Designing a minibinder against the regulatory protein MarR

Our target is the regulatory protein MarR from Sphingobacteriaceae, with this sequence: MDFYRPPGYLIFGSRLRRLSEYYISELNSVYQQLGIPFDTSWFSFFYILSKTEDISLVDLSNRLQISHSSVSQMIHNLRRKKLVKSVRDKQDGRKQVVTLTKLGRKMLDDIKPVWKSIESVMSAFEAEEESLTGFLERLSKLENALKAKPLGECILADMQLAH

Our starting design is a minibinder of 75 residues: MTPLEREYKRLANKYEYLEILLEEIIDDLNKILASGGDDGDDRDKIAQKEAEIAETRQQLPETASAMAAVYALMQ

This is the structural model for those sequences.
Amino acid sequence: MDFYRPPGYLIFGSRLRRLSEYYISELNSVYQQLGIPFDTSWFSFFYILSKTEDISLVDLSNRLQISHSSVSQMIHNLRRKKLVKSVRDKQDGRKQVVTLTKLGRKMLDDIKPVWKSIESVMSAFEAEEESLTGFLERLSKLENALKAKPLGECILADMQLAH
Amino acid sequence: MTPLEREYKRLANKYEYLEILLEEIIDDLNKILASGGDDGDDRDKIAQKEAEIAETRQQLPETASAMAAVYALMQ
């Protein structure tokens, strides 16, 4: 019996973490086997730069809904790996933006076919199992519910009623 | 695609990443040298870039040798 399946919501967070770790590990293994030195944790950054030539750190922070310091740390790591560089904005020479290097552009070109295949394979898994139909929609509904009624506040309120 | 063909393509792609990386590190070194590269503060930066270049240059023939070995098995 799998410990992480039967007990309901007490282990739900652990189940989600283990599934996420498995999924990410499998994706990173694919990149490794193709000789692409990409880390799946860089996905959102490369996705945004696939849609625009450059972006400011402020705009990147806003699009990803993460702190400015988190964006700065992410960009520092990618710059150290020679994947990104800072340049002056063509419209405003005082403004600094980030763009892909030649190495970063090669990486983006290599990962796009993998992104397409990920979508195709996952869609096929959903199509093969009727009970998986609408999984992403149901996941969105759960996310929205937990945002609308913050879980910690609900738990504390429930404990107060029992007391 | 056969497993050997996949491995050959993996190594060829790795070789290309190494070539581009080497070009970038050499460009970084040239920028340091163009800005006055023989003063005391730049000496440590130059040594670091030279070490990075040497490491990357070592990986290229290692990768090429692995590609040749895989190619021989495909024959």

Every structure here is predicted, and every effect on binding is computed rather than measured.

We begin with I20→D. This isoleucine, on the binder's first helix, rests against the target's K102, L103 and K106. The variant ranks far worse than the start, so we set it aside. The model cannot place it reliably on the target. Presumably a charged group is a poor substitute for hydrocarbon beside a leucine and the greasy stems of lysines.

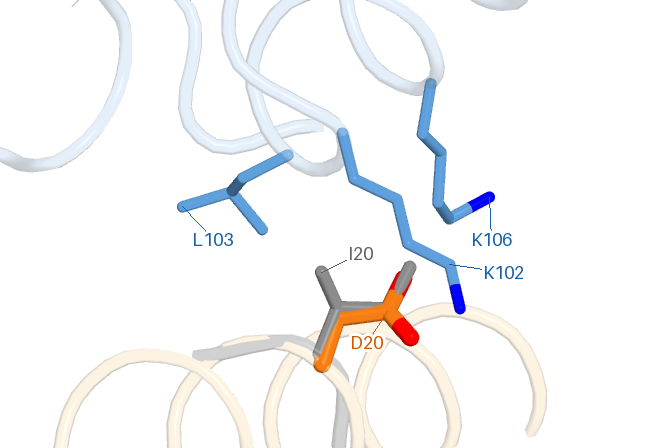
I20→D laid onto the earlier pose, with the old side chain gray, the new one orange, and the target's K102, L103 and K106 blue. Here and below, any dashes link polar atoms that lie close in one sampled model; the discussion ignores those that don't recur across predictions.

The next step is N13→R, on the same helix. The asparagine hydrogen-bonds to the target's K106 and to the backbone of L34 and G35. The modelled interface improves, and this becomes the best design so far. Arginine keeps the L34 bond, lies along G35 and I36, and forms a salt bridge with the target's D110, while the binder's R10 gains contact with G35. These gains seem to outweigh bringing a positive charge near K106.

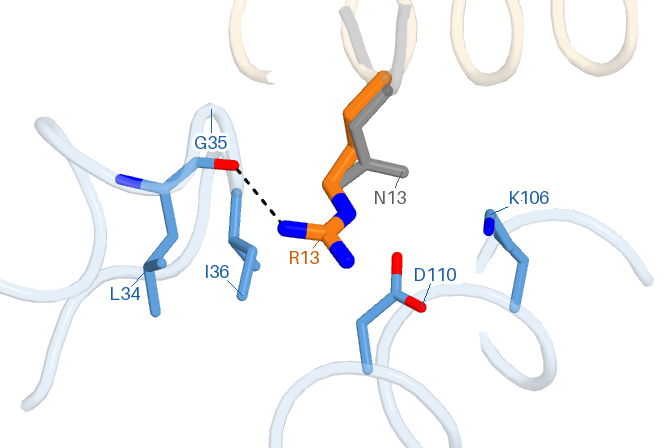
N13→R beside the target's L34, G35, I36, K106 and D110.

Near the start of that helix we try R6→N, replacing an arginine that only grazes the target's Q33. The edit is predicted to be harmless but no help, and R6 stays. Asparagine makes no lasting contact, which suggests that this position lies outside the working interface.

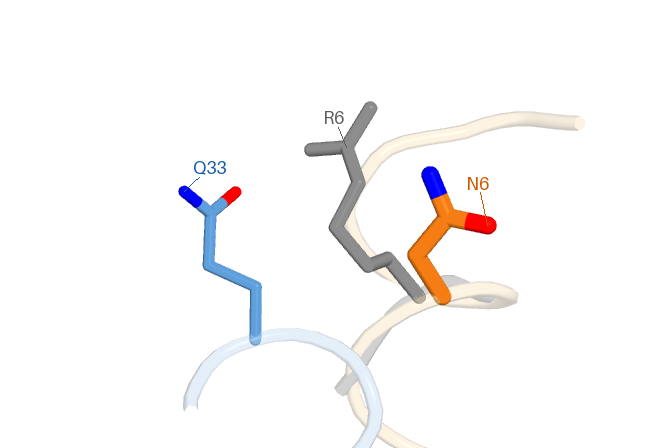
R6→N near the target's Q33.

Now consider K14→I, also on the first helix, where the lysine just brushes the target's G35. This variant scores above the best design so far, so we carry I14 forward with R13. Isoleucine settles against G35. Glycine leaves its backbone exposed, and a branched nonpolar side chain probably covers it better than a flexible, charged one.

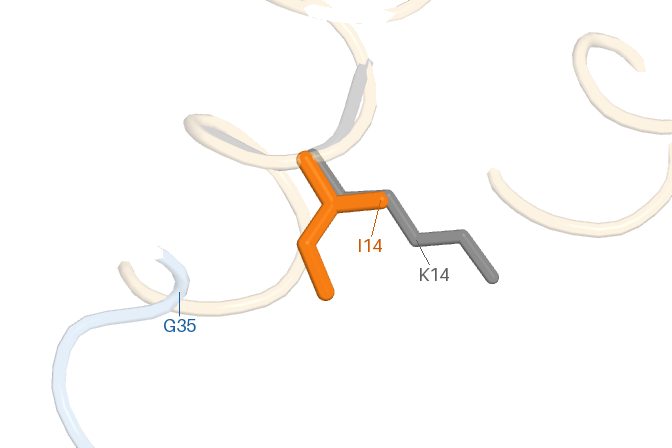
K14→I next to the target's G35.

One turn along comes Y17→I. The tyrosine sits against the target's P37, L103, K106, M107 and D110, and hydrogen-bonds to D110. By the model, this variant is far less likely to bind, and we keep Y17. No dependable bound arrangement emerges. Isoleucine is probably too short to fill the site, and its side chain cannot form a hydrogen bond.

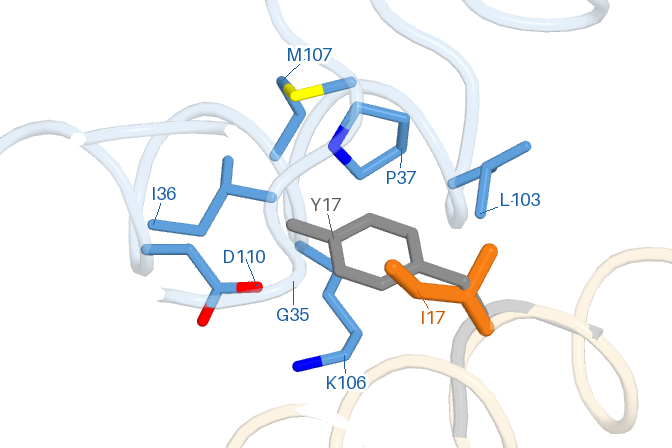
Y17→I among the target's P37, L103, K106, M107 and D110.

Y17→M replaces the same ring, and its bond to D110, with a flexible side chain. It scores far below the best design so far and is dropped. Methionine still reaches the target's P37, L103, K106 and M107, and the binder's E24 gains packing against the target's K102, but position 17 loses D110. Nonpolar contact alone appears insufficient.

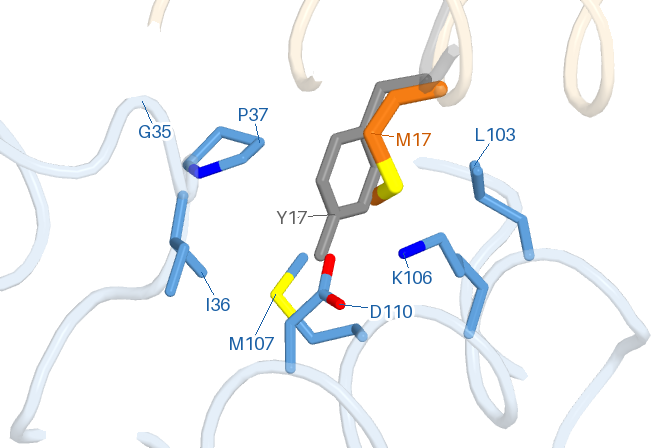
Y17→M with the target's P37, L103, K106, M107 and D110.

Further along the first helix, L21→F changes a leucine that leans on the target's K82 and L103. The ranking hardly moves, so L21 stays. Phenylalanine keeps those partners and adds K81. Meanwhile the binder's E24 comes against K82 but loses its hydrogen bonds to the target backbone at K102 and L103, so gains and losses may cancel.

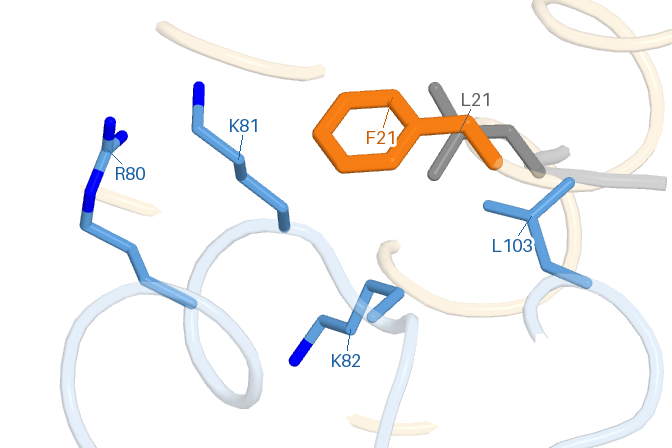
L21→F beside the target's R80, K81, K82 and L103.

Back toward the helix's beginning is R10→V, where the arginine stretches across the target's Q33, L34 and G35. The modelled interface deteriorates, and we retain R10. Valine reaches only L34, and the binder's R13 and I14 both lose their packing on G35. New contacts, from the binder's R13 and E24 to the target's D110 and T101 respectively, do not compensate. Length seems to matter here.

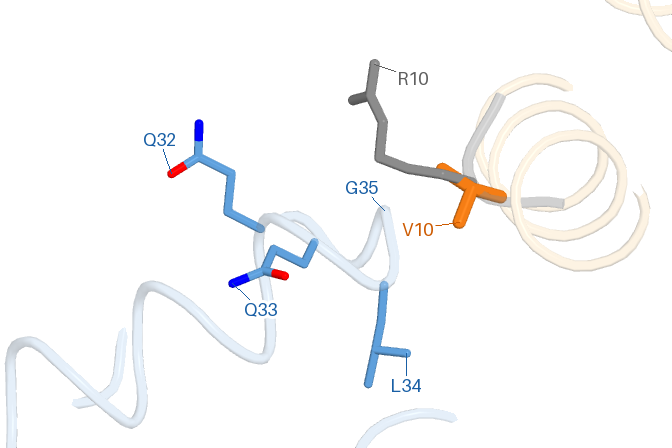
R10→V near the target's Q32, Q33, L34 and G35.

Next is R13→H. The arginine bonds to the target's L34 backbone, covers G35 and I36, and pairs with D110 while sitting near K106. The edit is predicted to be very harmful, and we discard it. Histidine preserves the backbone bond and the packing, and the binder's Y17 gains contact with I36. The salt bridge is gone, however, which points to the positive charge, and the reach to deliver it, as arginine's advantage.

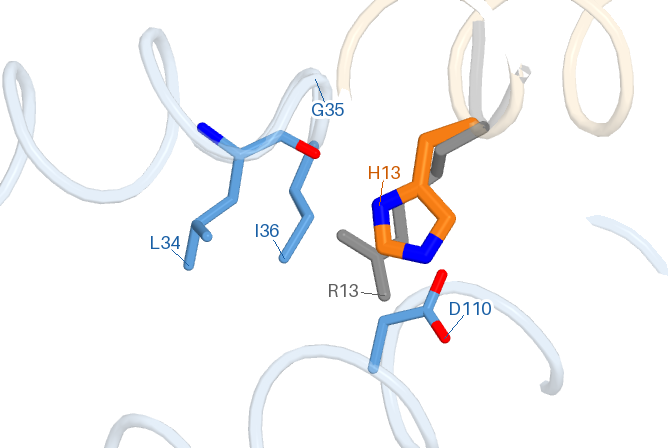
R13→H with the target's L34, G35, I36 and D110.

With R13→D we reverse the charge of that same partner of D110. This ranks far worse, and R13 remains. The model finds no trustworthy placement, so we have no contacts to read, but repulsion between the new aspartate and the target's D110 is a plausible cause.

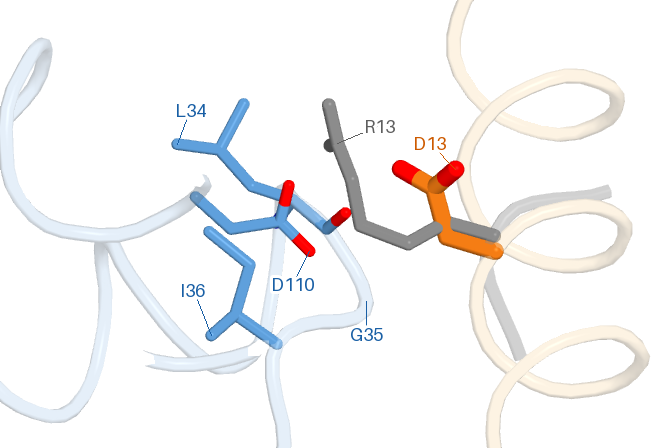
R13→D beside the target's L34, G35, I36 and D110.

We cross to the binder's second helix for E52→M, where the glutamate only skims the target's K82. The variant scores about level with the best design so far and is not adopted. Methionine makes merely glancing contact with the target's R80 and K82, so the position is probably too peripheral to matter much.

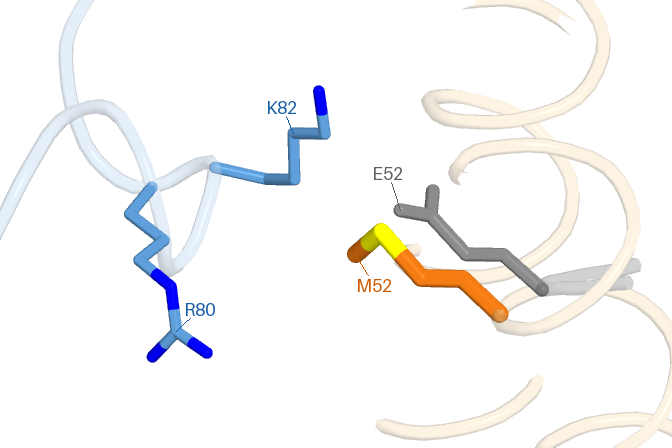
E52→M near the target's R80 and K82.

On the first helix again, Y17→R replaces the tyrosine that lies among the target's P37, L103, K106 and M107 and bonds to D110. The modelled interface deteriorates sharply, so tyrosine stays. Arginine could in principle pair with D110, yet no convincing complex is predicted. Its charge probably suits this largely nonpolar site poorly.

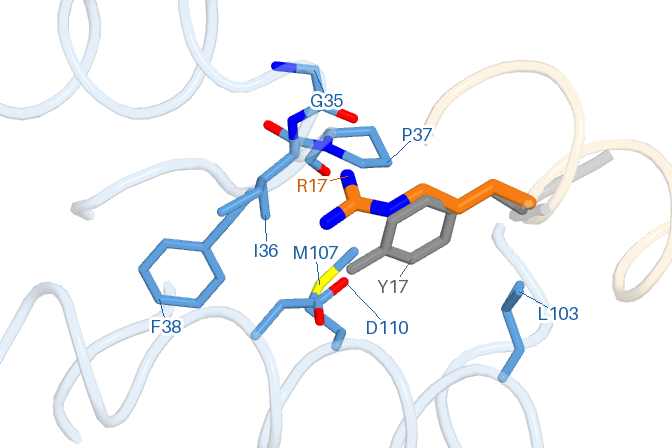
Y17→R laid onto the earlier pose, among the target's I36, P37, F38, L103, M107 and D110.

Y17→W puts a larger aromatic ring among those same neighbours. It ranks far worse than the best design so far and is left behind. Tryptophan contacts the target's P37, L103, K106 and M107 and adds L83, while the binder's I25 meets the target's K82. Like methionine, though, it loses the D110 hydrogen bond, and extra bulk apparently cannot replace tyrosine's fit and hydroxyl.

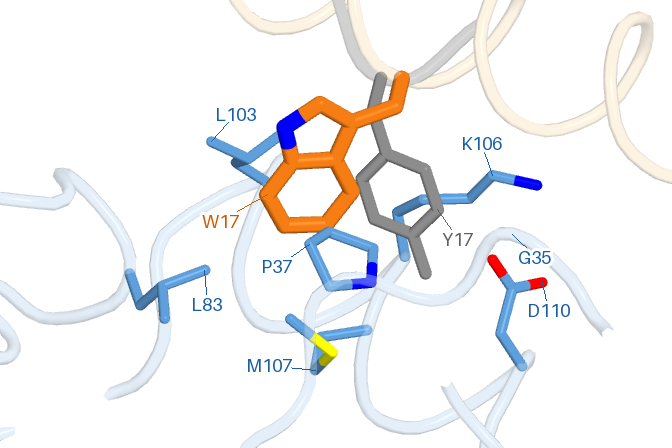
Y17→W with the target's P37, L83, L103, K106, M107 and D110.

Now take K49→L, on the second helix, where the binder's lysine sits close to the target's K82. The edit is predicted to be helpful, and L49 joins R13 and I14 in the best design so far. Leucine itself scarcely reaches K82, so the likely benefit is relief of repulsion between positive charges. The binder's Y17 and I25 also gain packing on the target's I36 and K82 respectively, though its E24 loses a bond to the L103 backbone.

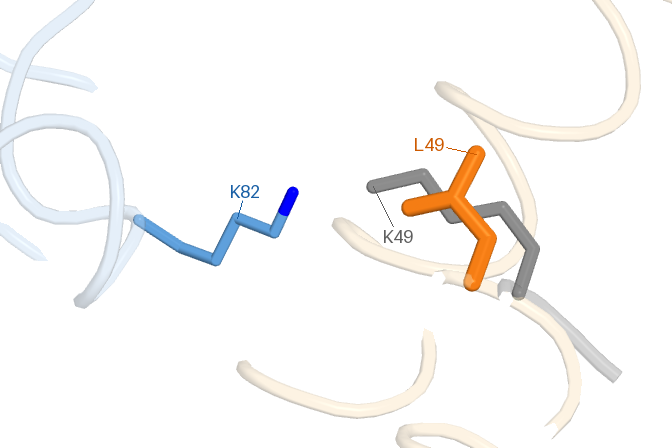
K49→L next to the target's K82.

On this updated design we revisit I20→D, with the isoleucine still nestled against the target's K102, L103 and K106. By the model, the variant is less likely to bind, and I20 stays. This time we can inspect the contacts: aspartate only brushes L103 and K106, and the binder's E16 loses its packing on K106. The nearby lysines apparently cannot repay the lost nonpolar contact.

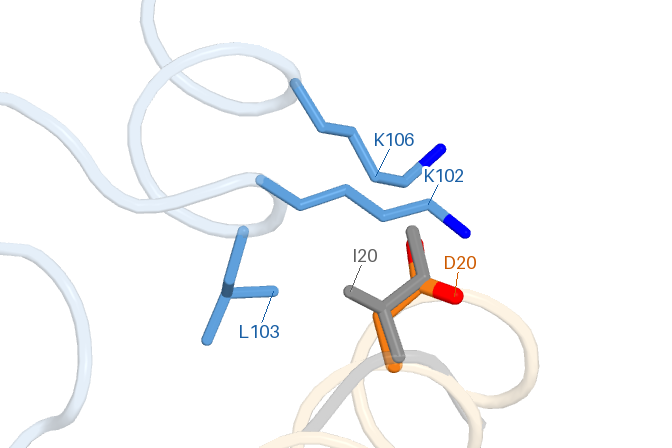
I20→D beside the target's K102, L103 and K106.

I20→N offers that same patch a neutral, polar side chain in place of isoleucine. It scores far below the best design so far, and we set it aside. Asparagine also makes only faint contact with the target's L103 and K106. Since it has no charge, the shared problem at position 20 is probably lost hydrophobic packing.

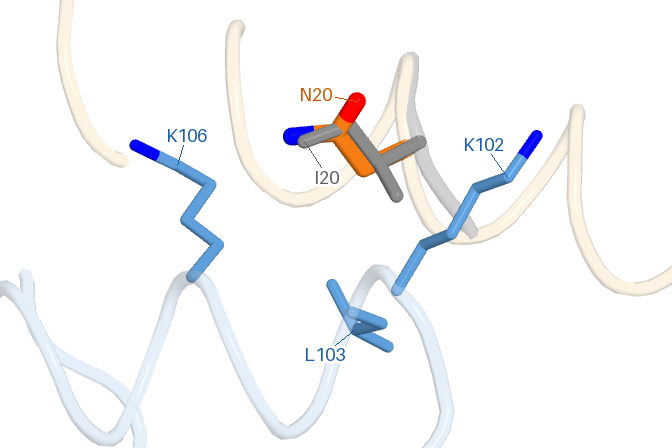
I20→N with the target's K102, L103 and K106.

We also try R13→D with L49 in place, again removing the arginine that bonds to the target's L34, covers G35 and I36, and pairs with D110. It is predicted to be very harmful, and we keep R13. Aspartate only grazes L34, G35 and K106, with neither the backbone bond nor the salt bridge. It seems both too short and unsuitably charged.

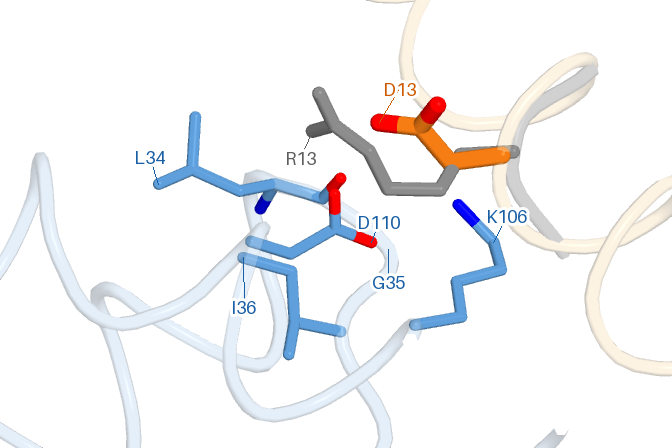
R13→D among the target's L34, G35, I36, K106 and D110.

The best design overall carries N13→R, K14→I and K49→L, and ranks far better than the start, with a confidently predicted interface. Here is its sequence: MTPLEREYKRLARIYEYLEILLEEIIDDLNKILASGGDDGDDRDKIAQLEAEIAETRQQLPETASAMAAVYALMQ

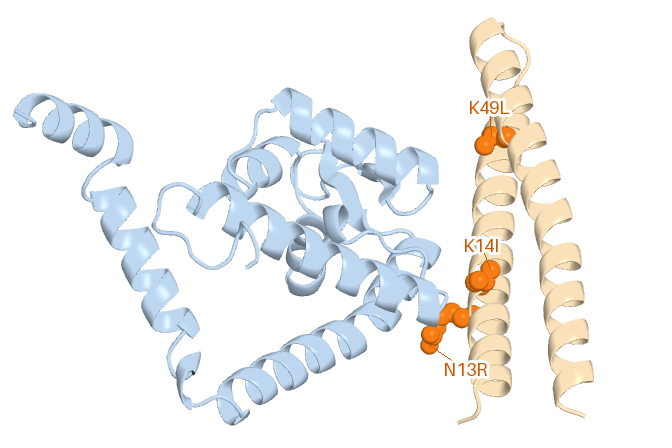
The final complex, with the target pale blue, the binder pale orange, and the side chains that differ from the start as orange spheres.

So what does this target want from a binder? The predictions favor a helix laid across the target's Q33 to P37 and K102 to D110. At binder position 17 they favor tyrosine, which combines nonpolar packing with a hydrogen bond to D110 and far outranks every replacement tried. At 13 they favor arginine, reaching both the L34 backbone and D110, and at 20 a hydrophobic side chain such as isoleucine. A long side chain at 10 and a nonpolar one at 14 support this core. The binder's E16, E23 and D28 form modelled salt bridges with the target's K106, K102 and K82 respectively, although no step tests them.

The predictions argue against small polar residues at binder position 20, histidine or aspartate at 13, valine at 10, and a positive charge at 49, where leucine does better beside the target's K82. The edits tried at 6, 21 and 52 make little predicted difference.